A tyrosine in a helix near the target's N-terminus is the landmark of this binding site, with both helices of the starting binder resting against it. The target is a bacterial Ig-like domain-containing protein from Bacteroidales, possibly just one domain of it, and the design is a 64-residue minibinder. All structures and outcomes described here are computed, and none is measured at the bench.

Target sequence: MLETYINSLDIRMELEDSIFSMYPDTLHMNIINNSDYKLLTGSRYSMKYFESGIWKSISQLENTIWADVEIPVDPQSSRGSDAILFIRNLKPGRYRIEKEFSIVIPTIKRSPNNIRITLSDEFILK

Starting binder: SGLTKEEQLAAIEQEMVDTRMEYIKTLKEMKKAGASDEELAELRKQNLEIRDGLFDQFFDVKDQ

Modelled complex:
Amino acid sequence: MLETYINSLDIRMELEDSIFSMYPDTLHMNIINNSDYKLLTGSRYSMKYFESGIWKSISQLENTIWADVEIPVDPQSSRGSDAILFIRNLKPGRYRIEKEFSIVIPTIKRSPNNIRITLSDEFILK
Amino acid sequence: SGLTKEEQLAAIEQEMVDTRMEYIKTLKEMKKAGASDEELAELRKQNLEIRDGLFDQFFDVKDQ
């Protein structure tokens, strides 16, 4: 829904480092919000591992209870975001971290929190 | 003899994109020309009113 418009807004999530030779404790990300909208997210993230042509969910995160926090990203700004890796002994390979955001659109007639997006970036663990 | 629902939604969405790009272009031109803070604020206000109207049109069609 509204995918073309949303893609034009220039909202991205980028890892500071995309290649790790050692098991990282924390992924450091930047949320780049070049739109006129406020973004909201929480502490929750998910991860996928690329294996045999398929992105597989990392099951340890699927049942995690996440802190109930609301994290804003102001219009026309960037904000650092850290994902603490609860998972130990990640195997070497190709990973994708994913986070859901809400785009807050002030409305004359409609609820502003109906637009959800998922931002992602990939990394390699050697 | 009109547009389908999907065609109407796509047209409104394209207008949202086009309006935003025109706002960005106009904003850059006005800043280059030395526009005052008051003039830039008025441009922003006009753009927000247009955008909010387009969102209303979009969801009016979508909810039919």

That tyrosine is Tyr5. The binder's first helix meets it and the neighbouring target residues, while the second reaches target Met1, Asp36, Tyr37 and the stretch from Ile105 to Arg110. Substitutions are always in the binder, and each variant is built on and compared with the current lead, initially the starting design.

## Variant 1: F59D

F59D ranks far lower than the starting design. Binder Phe59 lies against target Met1 and Arg110, whereas the aspartate variant cannot be placed reliably on the target. A negative charge might seem suited to arginine, but it probably cannot replace the broad nonpolar face that a ring offers both side chains.

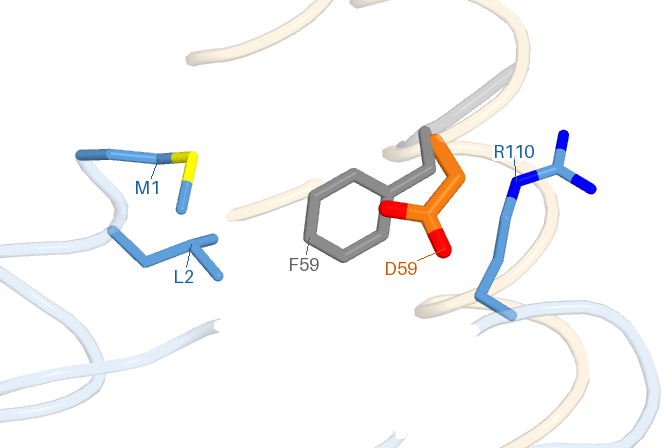
F59D laid onto the earlier design's pose near target Met1, Leu2 and Arg110, with the old side chain gray, the new one orange and target residues blue. In every panel, a dashed line is a polar contact in that particular model; only those that persist from model to model count as bonds in the text.

## Variant 2: D56K+F59I+K62I

D56K+F59I+K62I is predicted to be deleterious. In the current lead, binder Asp56 touches target Lys109, and binder Phe59 and Lys62 share target Met1. The variant's pose is uncertain. Placing lysine beside lysine and removing the ring are both plausible costs, which cannot be separated here.

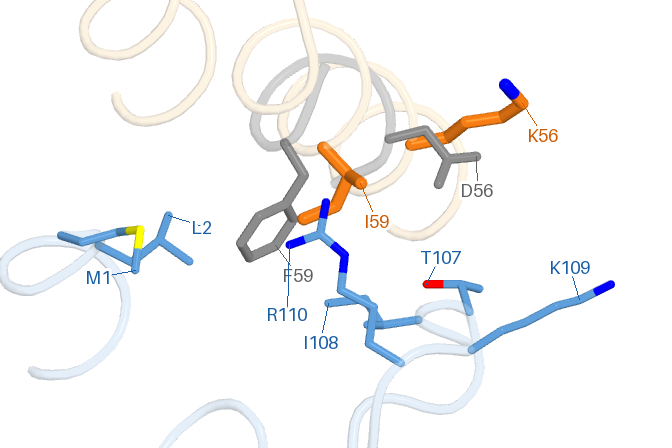
F59I and D56K beside target Met1, Leu2, Lys109 and Arg110.

## Variant 3: R20H

With R20H, the modelled interface improves. Like the arginine, binder His20 hydrogen-bonds to the backbone of target Ser8 and touches Leu9, but it also nestles against Ser8. The compact ring may fit here better than a long, flexible chain. Elsewhere, binder Tyr23 gains a hydrogen bond to target Asp36, and binder Phe59 leaves target Arg110. This variant becomes the current lead.

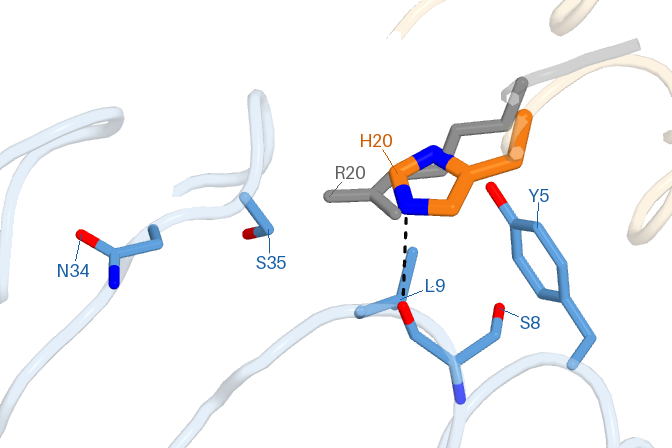
R20H with target Tyr5, Ser8 and Leu9.

## Variant 4: M16Y+D52Y+F59Y

M16Y+D52Y+F59Y scores far below the current lead, and no dependable binding mode emerges. Binder Met16 normally fits against target Leu2 and Tyr5, binder Asp52 against target Ile108, and binder Phe59 against target Met1. A rigid tyrosine may crowd the space that methionine bends to fill, though its effect is not isolated.

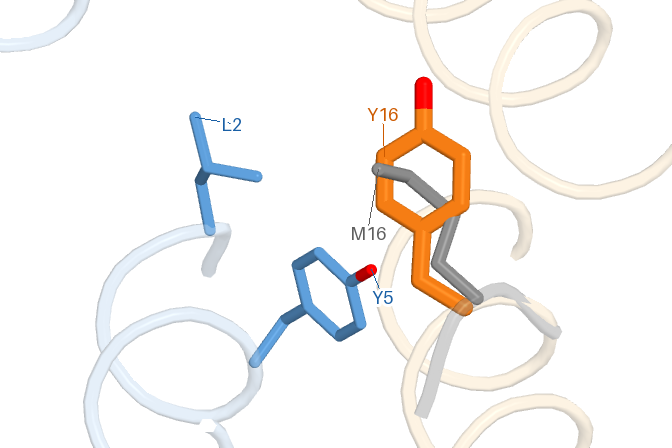
M16Y next to target Leu2 and Tyr5.

## Variant 5: E13M+E49A+D56E

The prediction for E13M+E49A+D56E is severely damaging, and the binder's placement becomes unclear. Binder Glu13 accepts hydrogen bonds from the backbone of target Glu3, Thr4 and Tyr5. Exposed amides at the start of a helix welcome a carboxylate, and methionine offers no equivalent. That loss is a likelier cause than trimming binder Glu49, which only grazes target Ile108, or lengthening the acid beside target Lys109.

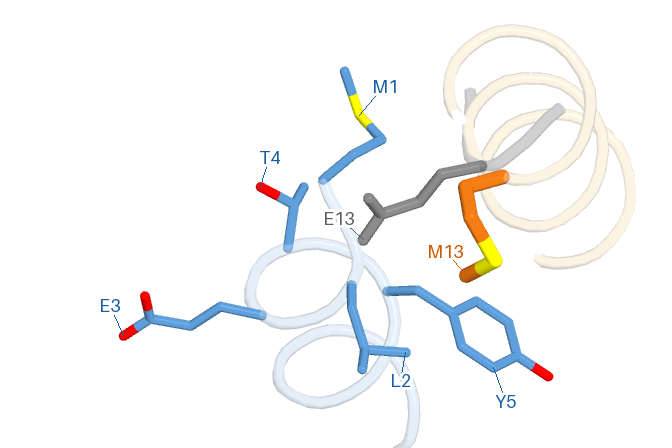
E13M and the target segment from Met1 to Tyr5.

## Variant 6: D56G+F59Y+D60S

D56G+F59Y+D60S is predicted to be neutral, so the current lead stays. Binder Tyr59 keeps the contact with target Met1 and adds Ser111. Binder Gly56 loses target Lys109, and binder Ser60 merely brushes target Arg110 where aspartate formed a salt bridge. Tyrosine can evidently be accommodated at 59, and the two acids are either dispensable here or compensated for.

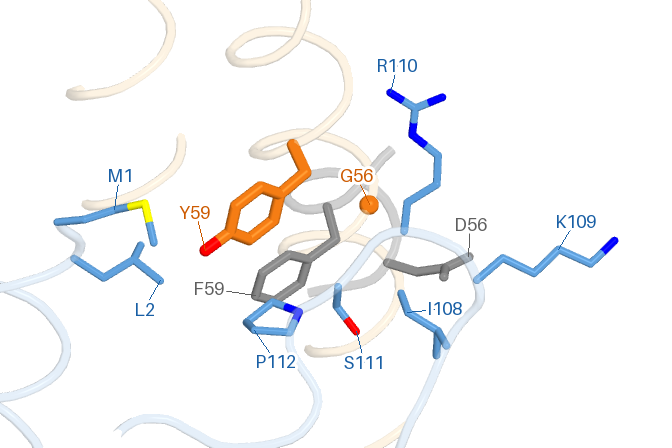
F59Y and D56G near target Met1, Lys109, Arg110 and Ser111.

## Variant 7: V17A+F59L+D63E

V17A+F59L+D63E ranks lower. Binder Ala17 still touches target Thr4 but no longer Tyr5, binder Leu59 drops target Met1, and binder Glu63 fails to keep aspartate's salt bridge with target Arg110. Binder Glu13 also loses its hold on target Tyr5. New contacts, including binder Met21 with target Ser8, apparently do not repay these losses.

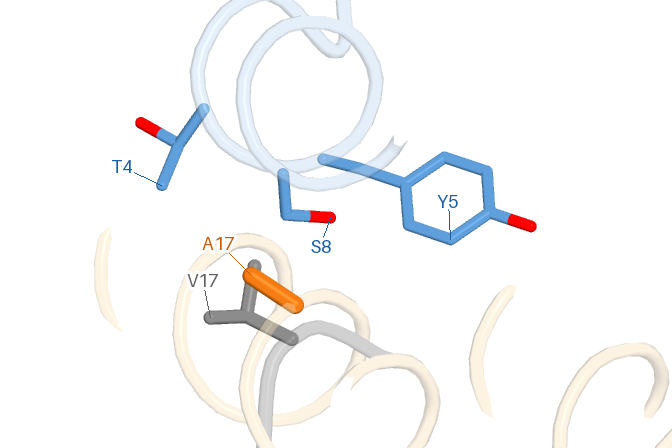
V17A facing target Thr4, Tyr5 and Ser8.

## Variant 8: L48Q+F59V+D60K

Under L48Q+F59V+D60K, the modelled interface deteriorates sharply, leaving no trustworthy pose. Binder Leu48 has no lasting target contact to lose. More likely, valine is too small to cover target Met1 as phenylalanine does, or lysine at 60 repels target Arg110, the former salt-bridge partner.

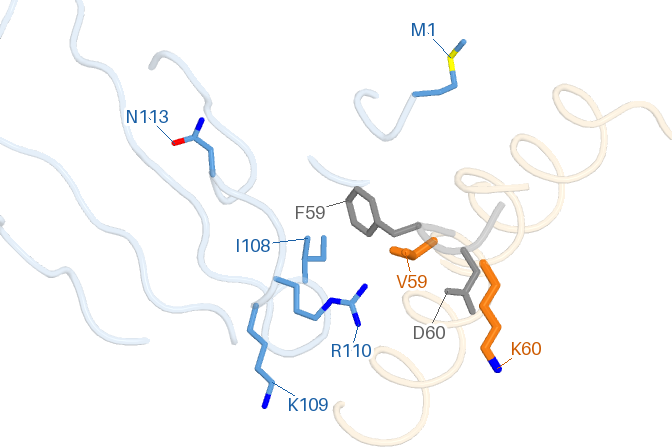
F59V and D60K with target Met1, Lys109 and Arg110.

## Variant 9: R51W+D52N+D60L

R51W+D52N+D60L ranks much lower. Binder Trp51 retains arginine's contact with target Tyr37, reaches Ile105 and hydrogen-bonds to Tyr5. Binder Asn52 shifts from target Ile108 to Thr107, and binder Leu60 gives up the salt bridge with target Arg110. Since that bridge also vanishes in the neutral Variant 6, the contacts do not readily explain so large a drop.

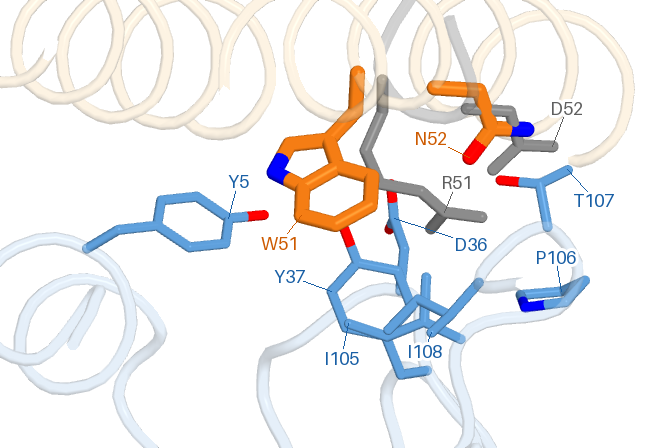
R51W and D52N among target Tyr5, Tyr37, Ile105, Thr107 and Ile108.

## Variant 10: E13H+M16V+F59Q

E13H+M16V+F59Q is predicted to be strongly deleterious, and the model cannot settle where the binder sits. The variant removes the carboxylate that caps the target's helix, shortens the side chain against target Leu2 and Tyr5, and replaces the ring against target Met1. Any of these could contribute.

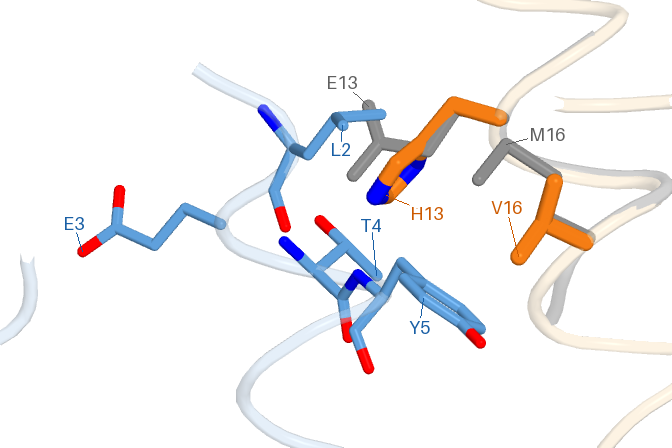
E13H and M16V laid onto the earlier design's pose beside target Leu2, Glu3, Thr4 and Tyr5.

## Variant 11: E13D+V17F+L48F

E13D+V17F+L48F scores above the current lead and replaces it. Binder Asp13, though shorter than glutamate, preserves the backbone hydrogen bonds to target Glu3, Thr4 and Tyr5. Binder Phe17 covers target Thr4 and Tyr5 and extends to Ser8, while binder Phe48 stays clear of the target.

Binder His20 trades target Ser8 for Tyr5, binder Tyr23 loses its bond to target Asp36, and binder Asp56 gains one to the backbone of target Ile108. Fuller coverage of the target's helix may explain the gain, but no substitution can be credited alone.

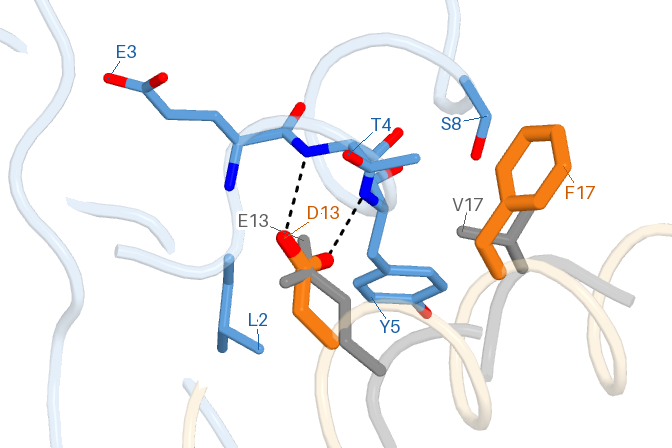
E13D and V17F along target Leu2, Glu3, Thr4, Tyr5 and Ser8.

## Variant 12: L9I+D13N+D52Y

L9I+D13N+D52Y is predicted to be damaging. Binder Asn13 bonds to target Thr4 and the Tyr5 backbone but loses the backbone bonds to Glu3 and Thr4, suggesting that a neutral amide caps the helix less well. The decline comes despite binder Ile9 reaching target Met1, binder Tyr52 adding target Thr107, and binder Arg51 bonding to target Asp36 and Tyr37.

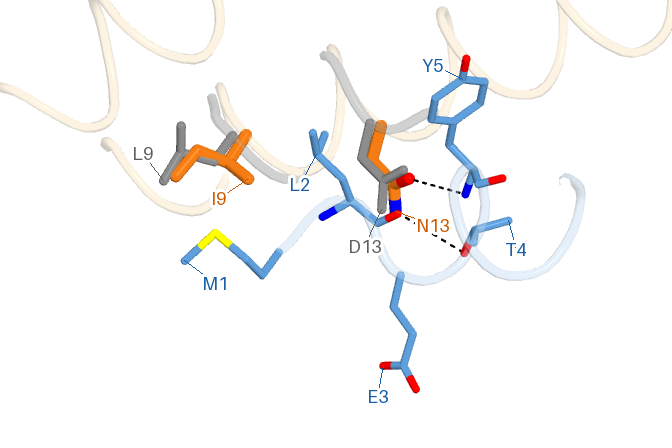
D13N and L9I near the target segment from Met1 to Tyr5.

## Variant 13: G2N+D56E+F58L

G2N+D56E+F58L is predicted to be tolerated, with no clear gain, and is not carried forward. Binder Glu56 forms a salt bridge with target Arg110 but surrenders aspartate's backbone bonds to Ile108 and Lys109, perhaps an even exchange. Binder Leu58 touches target Met1 and Leu2 as phenylalanine does, and binder position 2 remains outside the interface.

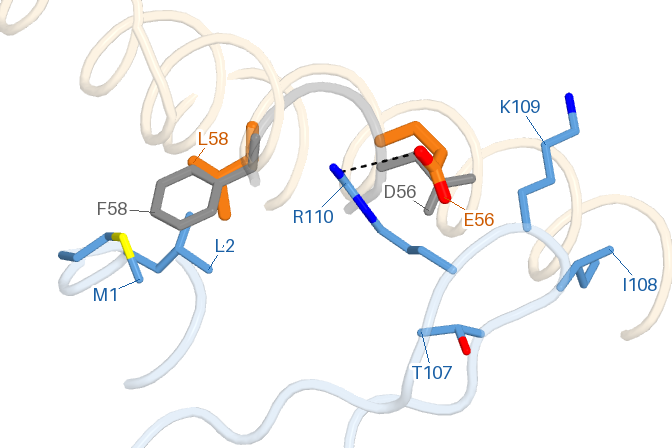
D56E and F58L with target Met1, Leu2, Ile108, Lys109 and Arg110.

## Variant 14: F17I+R51S+F59I

F17I+R51S+F59I scores well below the current lead, by a wide margin and without a credible pose. In that lead, binder Phe17 covers the target's helix, binder Arg51 meets target Tyr37, and binder Phe59 now lies among target Thr107, Arg110, Asn113 and Ile115. Smaller side chains probably leave gaps at these separate patches.

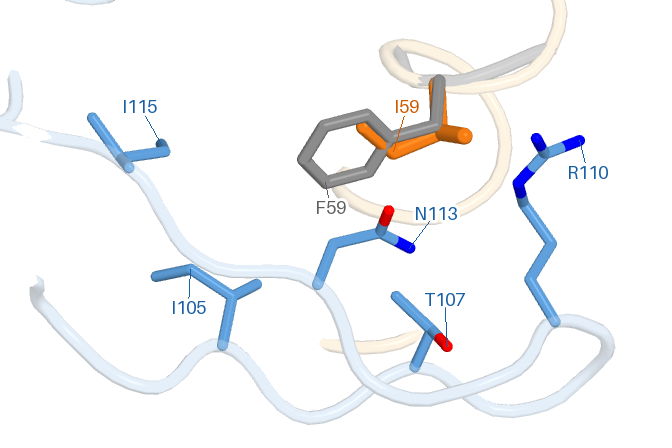
F59I laid onto the earlier design's pose near target Thr107, Arg110, Asn113 and Ile115.

## Variant 15: L27I+D52L+D56E

L27I+D52L+D56E is predicted to be beneficial and becomes the current lead. Binder Leu52 touches target Pro106 and Ile108 as aspartate does, but its nonpolar surface should suit them better. Binder Glu56 now keeps the backbone bonds to target Ile108 and Lys109 while adding the Arg110 salt bridge. Its different behaviour in Variant 13 suggests that its neighbours matter.

Binder Ile27 is away from the interface. Binder Arg51 bonds to target Asp36 and Tyr37, and binder Phe59 regains target Met1, so the gain cannot be assigned to one substitution.

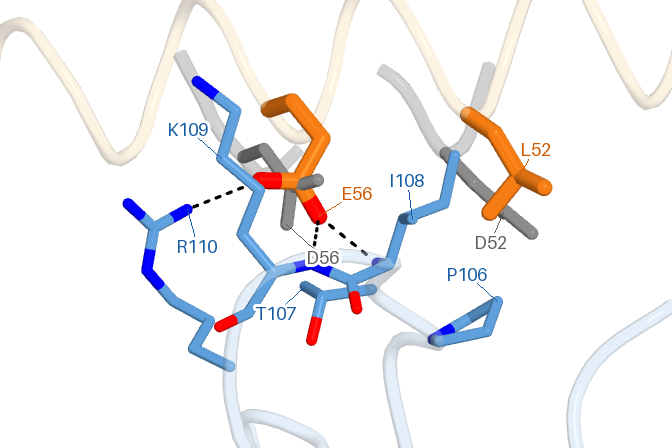
D56E and D52L along the target loop from Pro106 to Arg110.

## Variant 16: Q14K

Q14K ranks level with the current lead, which is retained. Binder Gln14 only skims target Thr4, and lysine makes no persistent contact. Binder Asp13 gains a hydrogen bond to target Thr4, without evident benefit. Position 14 appears peripheral.

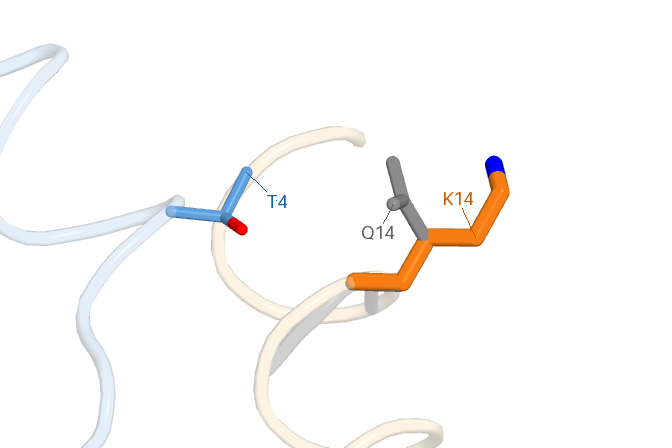
Q14K beside target Thr4.

## What the predictions favor

The best design overall is Variant 15, which carries E13D+V17F+R20H+L27I+L48F+D52L+D56E. It ranks far higher than the starting design, and its interface is modelled with confidence.

Final binder: SGLTKEEQLAAIDQEMFDTHMEYIKTIKEMKKAGASDEELAELRKQNFEIRLGLFEQFFDVKDQ

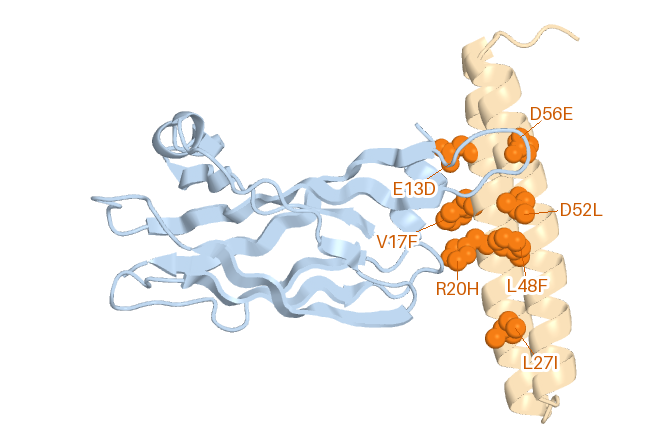
The whole final complex, with the target pale blue, the binder pale orange and side chains that differ from the start as orange spheres.

On the binder's first helix, the predictions favor a carboxylate at 13 to cap the backbone of target Glu3, Thr4 and Tyr5. Around it, they favor methionine at 16, phenylalanine at 17 and histidine at 20, covering the target from Leu2 to Leu9.

On the binder's second helix, they favor arginine at 51 for target Asp36 and Tyr37, and leucine at 52 for target Pro106 and Ile108. Binder Phe55, never varied, spans target Leu2, Tyr5, Tyr37 and Ile105. Position 58 accepts phenylalanine or leucine, while 59 appears to need an aromatic ring near target Met1 and Arg110. Acids at 56, 60 and 63 complement target Lys109 and Arg110, although those at 56 and 60 can be lost in one context without a net penalty.

The models argue against losing the acid at 13, shrinking 17, placing nonaromatic residues at 59, and bringing lysine toward the target's basic loop. Among these warnings, only aspartate at 59 is tested alone, and the rest are inferred from combined substitutions.